Researcher: The target is a YhcH/YjgK/YiaL family protein from Bacteroidota: MIFDRIEKINEYGLDLNFIVDDLKQKKFVKGKYNIDEPNFFGIDLEYITKDSKEGIWEAHRKYLDIHIILEGKEIIEIADINEAESTKEYEDDYELFNSIAQHKIYLRPGYFLILFPHEVHKTSVKTDEAIAVKKKVFKKLL

The starting minibinder is: MPEITEVEVRQIAPEAVLIIARVDGEEVQLGLGMLAYELVEKAEDGSEEEVRELAVQKIREYLERNQ

Predicted structure:
């Protein structure tokens, strides 16, 4: 995983200028939108954070996940896929797991989190109270 | 044509949806990650009929791919 300040997003050699360009537009409309399919797309999400026990463990094998919170805050729990138990796999680049947290990332405005295919994660976990979050998730085909 | 009944669309994460249905009486679950987020948009816009129609379409596409 890579967790850093937004201004550092281009320092990791991952060709993420499409994210910088998207953020400059200052646009947030719930749903998926095309940037350069199948290579790049974005998803604008709104939700209420929840107790960790209510969350699910997931991973993606085909795409990088880049999470950027615009409003609110959340905990993202992370584990190595080799330490997790796969429970169900779907064709649409989505797999479910049983796991426990090995890392907890406090994601908030000003930061990004990149998740790789070997990183099982549980998102939308509340910090102290359930709050509303506005988040962009960018997908980059590997 | 297979008979598709008991269609349910369930959001299981902010970015993930399950379609659960019966195809000729047998349960089928189709997971739609970020790549098929159209269902999430339709569900939030409040048209249950449009959501069901799109869900049925996704099930038929899945069945065709797995013939």
């Amino acid at each position: 995983m890579i967790f850093d300040r937004i201004e550092k997003i281009n320092e990791y050699g991952l060709d993420l200028n499409f994210i910088v360009d998207d953020l400059k537009q200052k646009k947030f409309v719930k749903g998926k939108y095309n940037i350069d399919e199948p290579n790049f797309f974005g998803i604008d999400l709104e939700y209420i954070t929840k107790d960790s026990k209510e969350g699910i463990w997931e991973a993606h094998r085909k795409y990088l996940d880049i999470h950027i919170i615009l409003e609110g805050k959340e905990i993202i729990e992370i584990a190595d896929i080799n330490e997790a138990e796969s429970t169900k796999e779907y064709e649409d680049d989505y797999e479910l797991f049983n796991s426990i947290a090995q890392h907890k990332i406090y994601l908030r405005p000003g930061y990004f989190l990149i998740l790789f295919p070997h990183e099982v994660h549980k998102t939308s976990v509340k910090t102290d109270e359930a709050i509303a979050v506005k988040k962009k998730v960018f997908k980059k085909l590997l | 044509m297979p008979e598709i009944t008991e269609v349910e669309v369930r959001q299981i994460a902010p970015e993930a949806v399950l379609i659960i249905a019966r195809v000729d009486g047998e349960e089928v679950q189709l997971g739609l990650g970020m790549l098929a987020y159209e269902l999430v948009e339709k569900a939030e816009d409040g048209s249950e009929e449009e959501v069901r129609e799109l869900a049925v379409q996704k099930i038929r596409e899945y069945l065709e791919r797995n013939q």

How does it sit on the target?

Modeller: All structures and binding effects here are inferred by computation, not measured. The binder's I12 to A16 stretch lies against target L45, Y47, I56 and Y94. Binder M34 rests on target F41, and binder Y37 covers target G31, K32, I43 and L45. Among the polar contacts, binder Q29 meets target K88, binder E44 pairs with target K30, and the second helix reaches target E91.

Researcher: Would L30F with R65E change how it binds?

Modeller: Yes, it is predicted to bind more weakly, so the starting design remains our baseline. Binder L30, in the third strand, only grazes target Y90, while binder R65 forms a salt bridge with target E91. Glutamate could repel that partner, but the variant cannot be placed reliably.

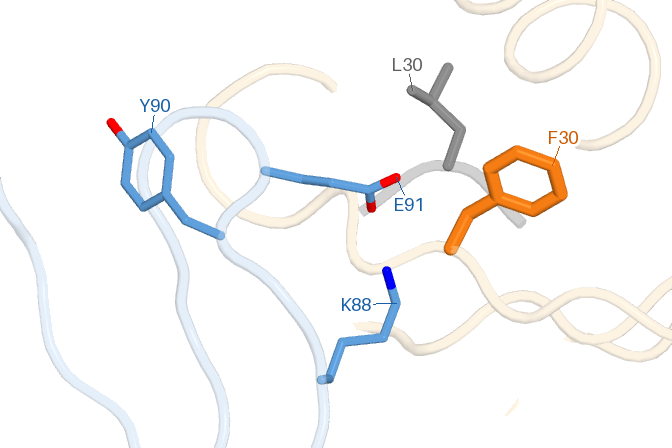
L30F beside target K88, Y90 and E91, with the old side chain gray, the new one orange and target residues blue. Here and below, any dashes link polar atoms that lie close in one sampled model; the description keeps to bonds found in a majority of the models.

Researcher: Is R65H with N66R worth pursuing for binding?

Modeller: No, its predicted binding is worse. Both original residues engage target E91 from the second helix. Moving the arginine along by one position apparently fails to replace them, though the new contacts are uncertain.

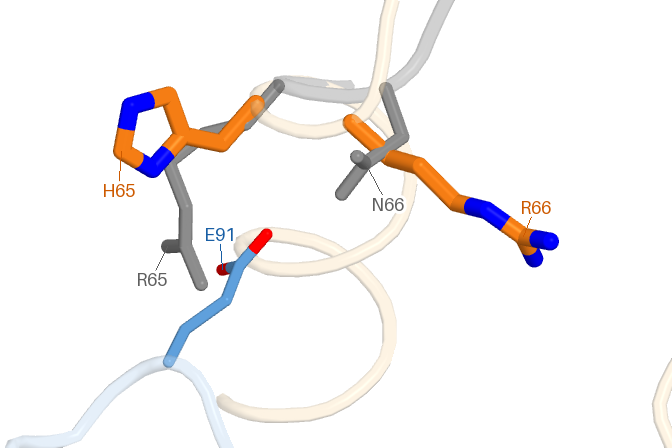
R65H and N66R near target E91, with the variant laid onto the earlier design's pose.

Researcher: What is your best estimate for I12V with A36R: stronger, weaker or preserved binding?

Modeller: Weaker, by this estimate. Valine shortens a first-strand side chain lying against target I56 and Y94, and arginine replaces a loop alanine that skims target D92. With no dependable pose, I cannot say which matters.

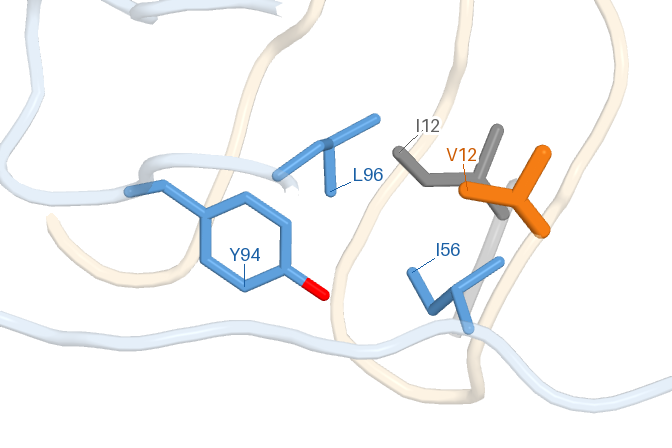
I12V beside target I56, Y94 and L96.

Researcher: Would P14Y with G31W make a difference?

Modeller: Yes, modelled binding weakens. The binder's loop proline fits against target L45 and Y47, and its third-strand glycine lies near target Y90 and D92. Large aromatic rings may crowd these sites, but their placement is unresolved.

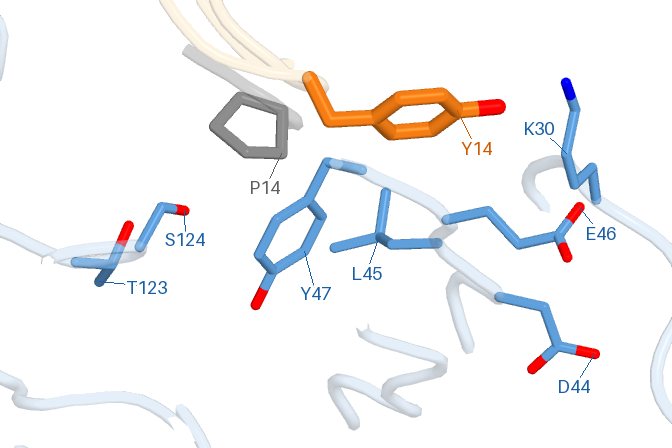
P14Y among target residues including L45 and Y47.

Researcher: Is the G31A, M34A and Y37W variant worth pursuing?

Modeller: Yes, it is predicted to bind far better and becomes the baseline. Binder A31 now nestles against target Y94 and L96. Binder A34 still touches target F41, and binder W37, in the first helix, lays a larger ring on the patch tyrosine covered. Binder L30 and L32 also gain contact with target E91, while binder I12 leaves target I56 and Y94. Better nonpolar packing is plausible, though no substitution can take sole credit.

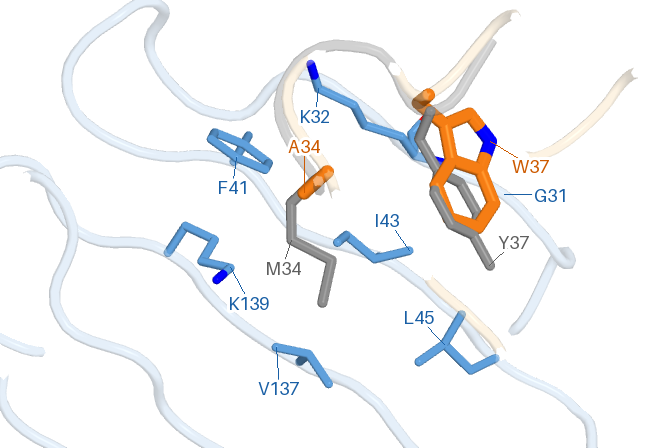
Y37W and M34A with target residues including G31, K32, F41, I43 and L45.

Researcher: Do you estimate that A13E with R65V strengthens, weakens or preserves binding?

Modeller: Weakens it, by this estimate. Binder E13 keeps contact with target I56, hydrogen-bonds to its backbone and pairs with target K50, but sits near the like-charged target E58. Valine loses the arginine's salt bridges to target E91 and D92. The costs seem to outweigh the gains.

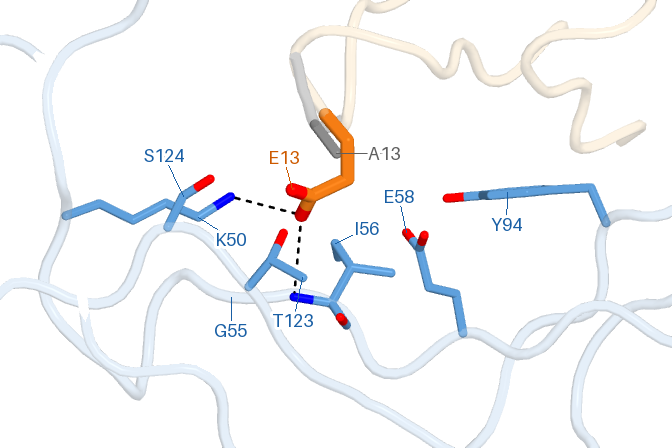
A13E near target K50, I56 and E58.

Researcher: Would P14A, A16M and E61D together bind differently from the baseline?

Modeller: Yes, far more weakly in the prediction. Binder A14 keeps target Y47 but loses L45, while binder M16, in the second strand, reaches target L96 as well as Y94. Binder position 61 makes no lasting contact either way. Losing proline's rigidity or adding methionine's bulk could unsettle this turn.

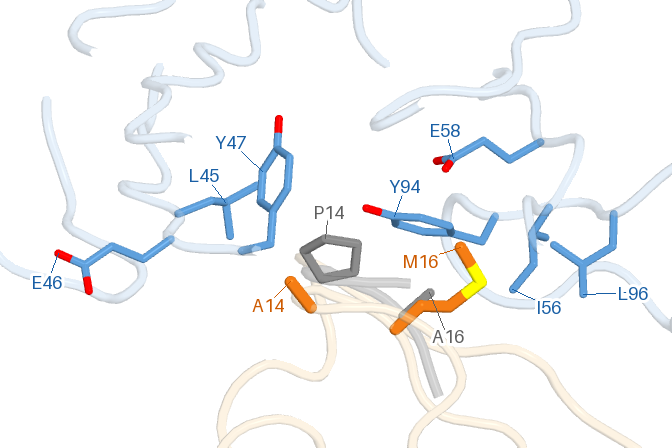
P14A and A16M with target L45, Y47, Y94 and L96.

Researcher: Does A31Q with L35N merit pursuing?

Modeller: No, computed binding is far worse, and no trustworthy placement emerges. Binder A31 fits against target Y94 and L96, and the binder's loop residue L35 against target F41, D92 and D93. Polar amides probably suit those partly nonpolar surfaces poorly.

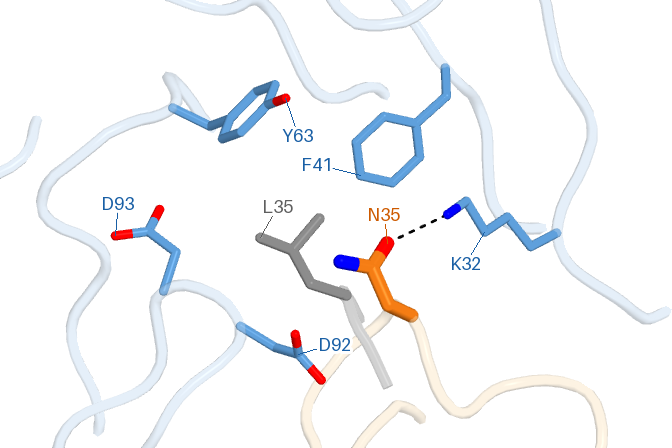
L35N near target F41, D92 and D93.

Researcher: What is your estimate for A16S, A31P and W37Y together?

Modeller: Predicted binding is about the same, so the baseline stays. Binder S16 adds a hydrogen bond to target Y94, binder P31 keeps target Y94 and L96 while reaching K88, and tyrosine covers the same residues as tryptophan. Compact residues at binder 16 and 31 and an aromatic at 37 seem acceptable, though gains and losses could cancel.

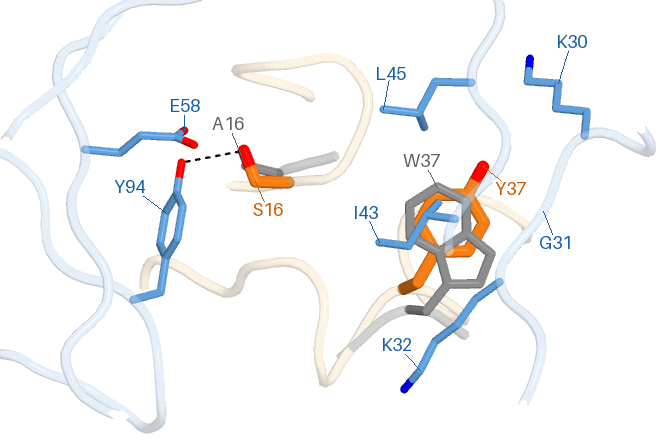
W37Y and A16S with target K32, I43, L45 and Y94.

Researcher: Would I12L with P14D alter binding?

Modeller: Yes, it is expected to be far weaker. Leucine keeps isoleucine's contact with target L96, but both binder position 14 and binder W37 lose target L45. I suspect that a charged aspartate is a poor replacement for proline on this hydrophobic surface.

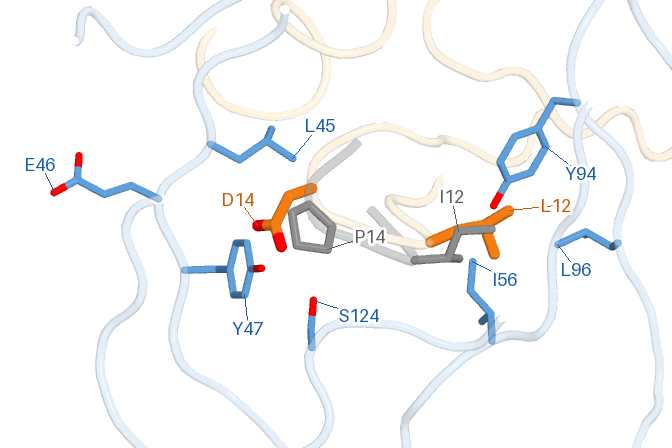
P14D and I12L with target L45, Y47 and L96.

Researcher: Is I12A with R65K worth taking further?

Modeller: No, it is modelled to bind far worse. Binder A12 loses target L96 and only brushes I56. Lysine retains the salt bridge to target E91 but not D92. Either reduced packing or the loss of arginine's broad charged group could contribute.

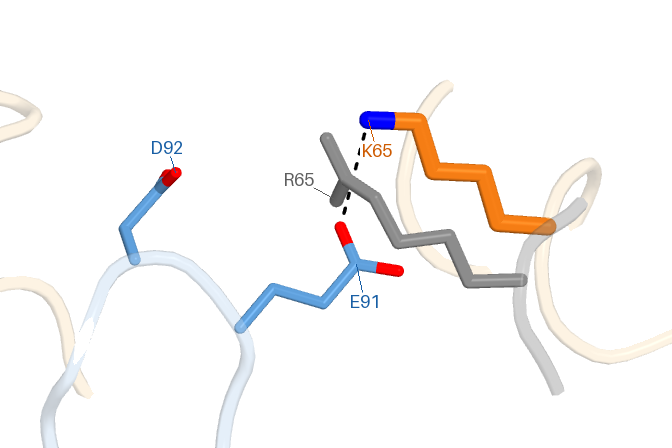
R65K beside target E91 and D92.

Researcher: Should I expect I12L with R65D to strengthen, weaken or preserve binding?

Modeller: Weaken it greatly, by this estimate. Binder L12 touches target I56 as well as L96, but binder D65 replaces the salt bridges with a negative charge near target E91. Repulsion is a likely cause, although I12L appears in another poor round and cannot be cleared.

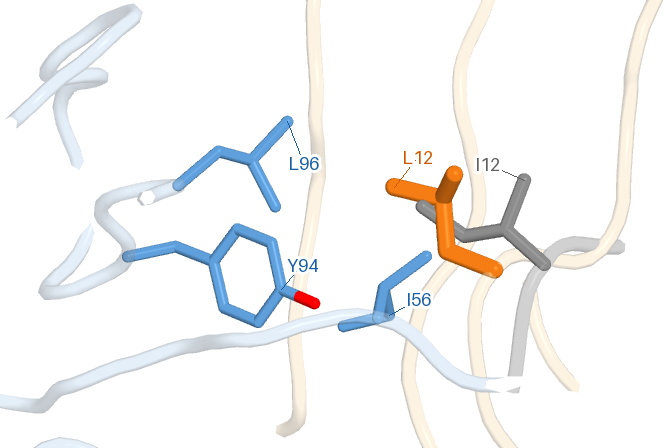
I12L beside target I56, Y94 and L96.

Researcher: Would Q29E with A36N bind any differently?

Modeller: Yes, more strongly in the prediction, and this becomes the baseline. In the third strand, binder E29 turns a hydrogen bond with target K88 into a salt bridge. In the loop, binder N36 hydrogen-bonds to target D92, where alanine had no stable contact. Both plausibly complement this charged target loop.

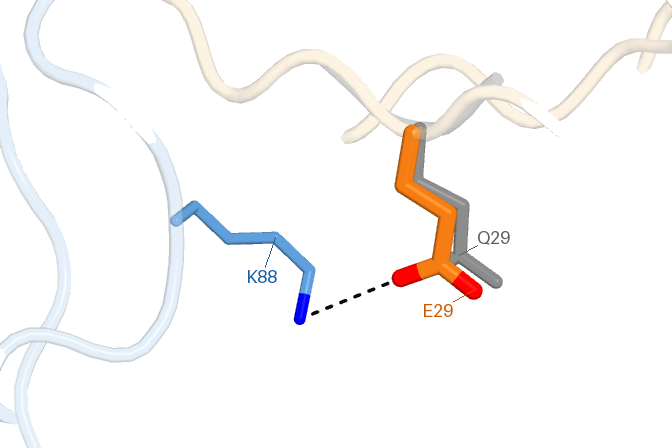
Q29E beside target K88.

Researcher: Is A13S with N66H worth pursuing?

Modeller: Yes, predicted binding is better, and both substitutions join the baseline. Binder S13 rests on target I56 as alanine did. Binder H66 hydrogen-bonds to target E91, which asparagine scarcely reached in the previous baseline. That bond may explain the gain, but the effects are not separated.

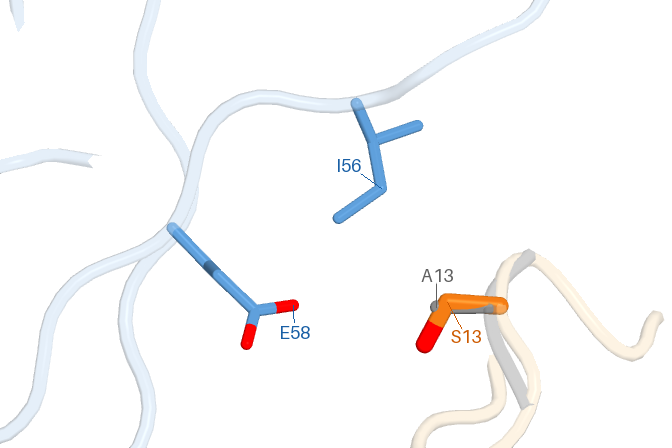
A13S beside target I56 and E58.

Researcher: What is your best estimate for S13N with A16I?

Modeller: Far weaker binding, as computed. Binder N13 adds a hydrogen bond to target E58, and binder I16 spreads onto target I56 and E58. However, binder I12 loses target L96, and binder A31 loses target Y94. The larger side chains may push their neighbours out of place.

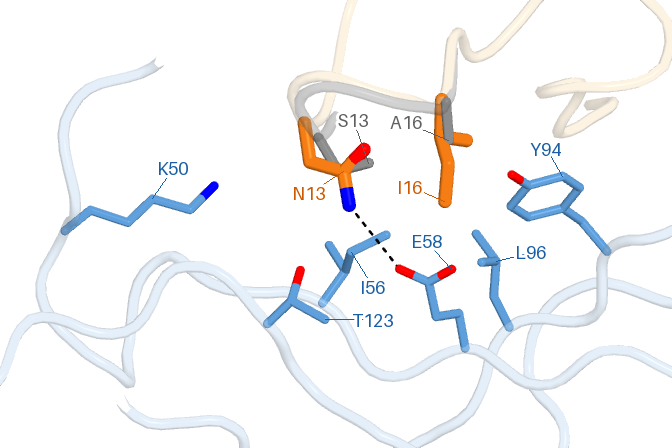
A16I and S13N with target I56, E58, Y94 and L96.

Researcher: Would L35K, W37E and H66N together change binding?

Modeller: Yes, it is predicted to be far weaker, with no reliable bound arrangement. Charges replace the leucine on target F41 and Y63 and the tryptophan on target I43 and L45, and the histidine bonded to target E91 goes too. Lost hydrophobic packing is a reasonable guess.

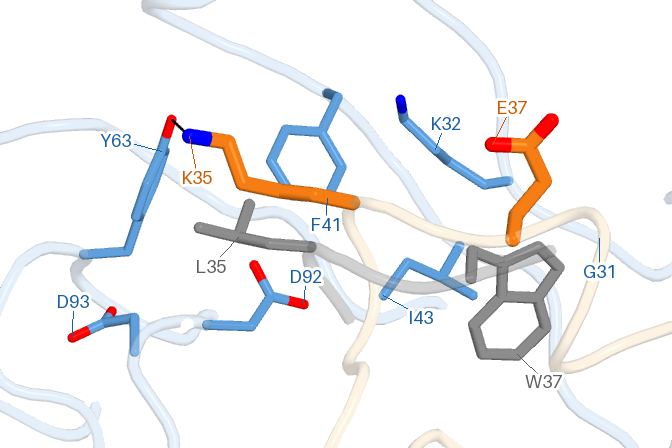
L35K and W37E with target K32, F41, I43 and Y63.

Researcher: Is A31P with W37E a variant to pursue?

Modeller: No, modelled binding is far worse. Binder P31 keeps target Y94 and L96 and adds K88. Binder E37 forms a salt bridge with target K32 but gives up G31, I43 and L45. Since proline was tolerated earlier alongside an aromatic at 37, the missing ring is the likelier cause.

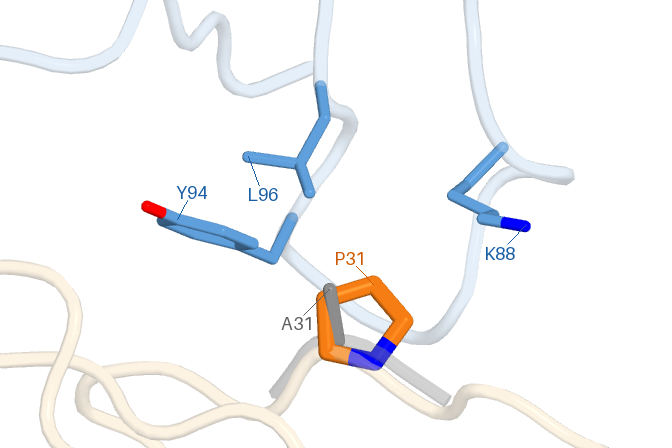
A31P beside target K88, Y94 and L96.

Researcher: Do you expect I12F with R65H to strengthen, weaken or preserve binding?

Modeller: Weaken it greatly, by this estimate. Binder F12 touches target I56 and Y94 in addition to L96, while binder H65 holds target E91 by a hydrogen bond instead of a salt bridge. Losing the charge may matter, but the contacts do not readily explain so large a drop.

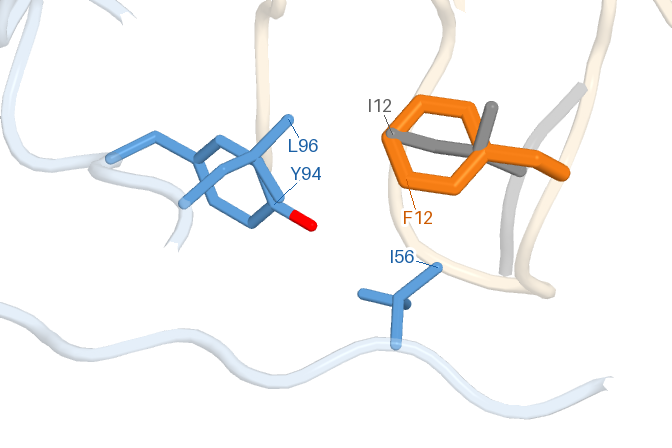
I12F beside target I56, Y94 and L96.

Researcher: Which design comes out best overall?

Modeller: The one carrying A13S, Q29E, G31A, M34A, A36N, Y37W and N66H. It has a confidently modelled interface and is predicted to bind far better than the start. Its sequence is: MPEITEVEVRQISPEAVLIIARVDGEEVELALGALNWELVEKAEDGSEEEVRELAVQKIREYLERHQ

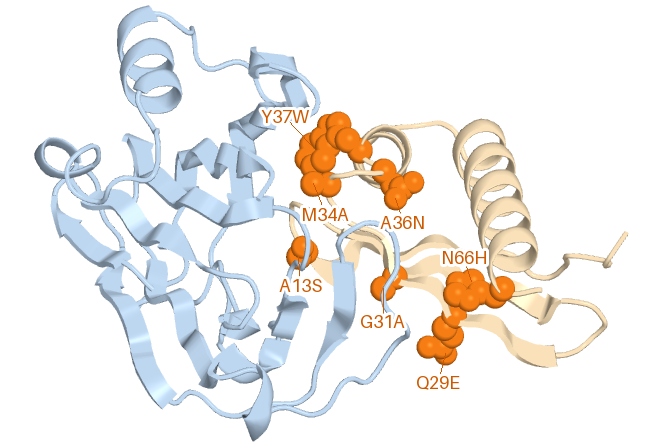
The final complex, with the target pale blue, the binder pale orange and side chains that differ from the start as orange spheres.

Researcher: What does this target want from a binder?

Modeller: Substitutions always came in groups, so preferences at single positions are inferences. The predictions favor an aromatic at binder 37 over target G31, K32, I43 and L45, proline at binder 14 against target L45 and Y47, and alanine and leucine at binder 34 and 35 against target F41. Around target I56, Y94 and L96, they favor isoleucine at binder 12 and compact residues at 13, 16 and 31.

Along the target's charged loop, they favor complementary partners: glutamate at binder 29 for target K88, asparagine at binder 36 for target D92, and arginine and histidine at binder 65 and 66 for target E91. Every variant lacking that arginine is predicted to bind worse.

The predictions argue against charges on the hydrophobic patches, extra acids near target E58 or E91, and bulk at the compact positions, even when it adds contacts.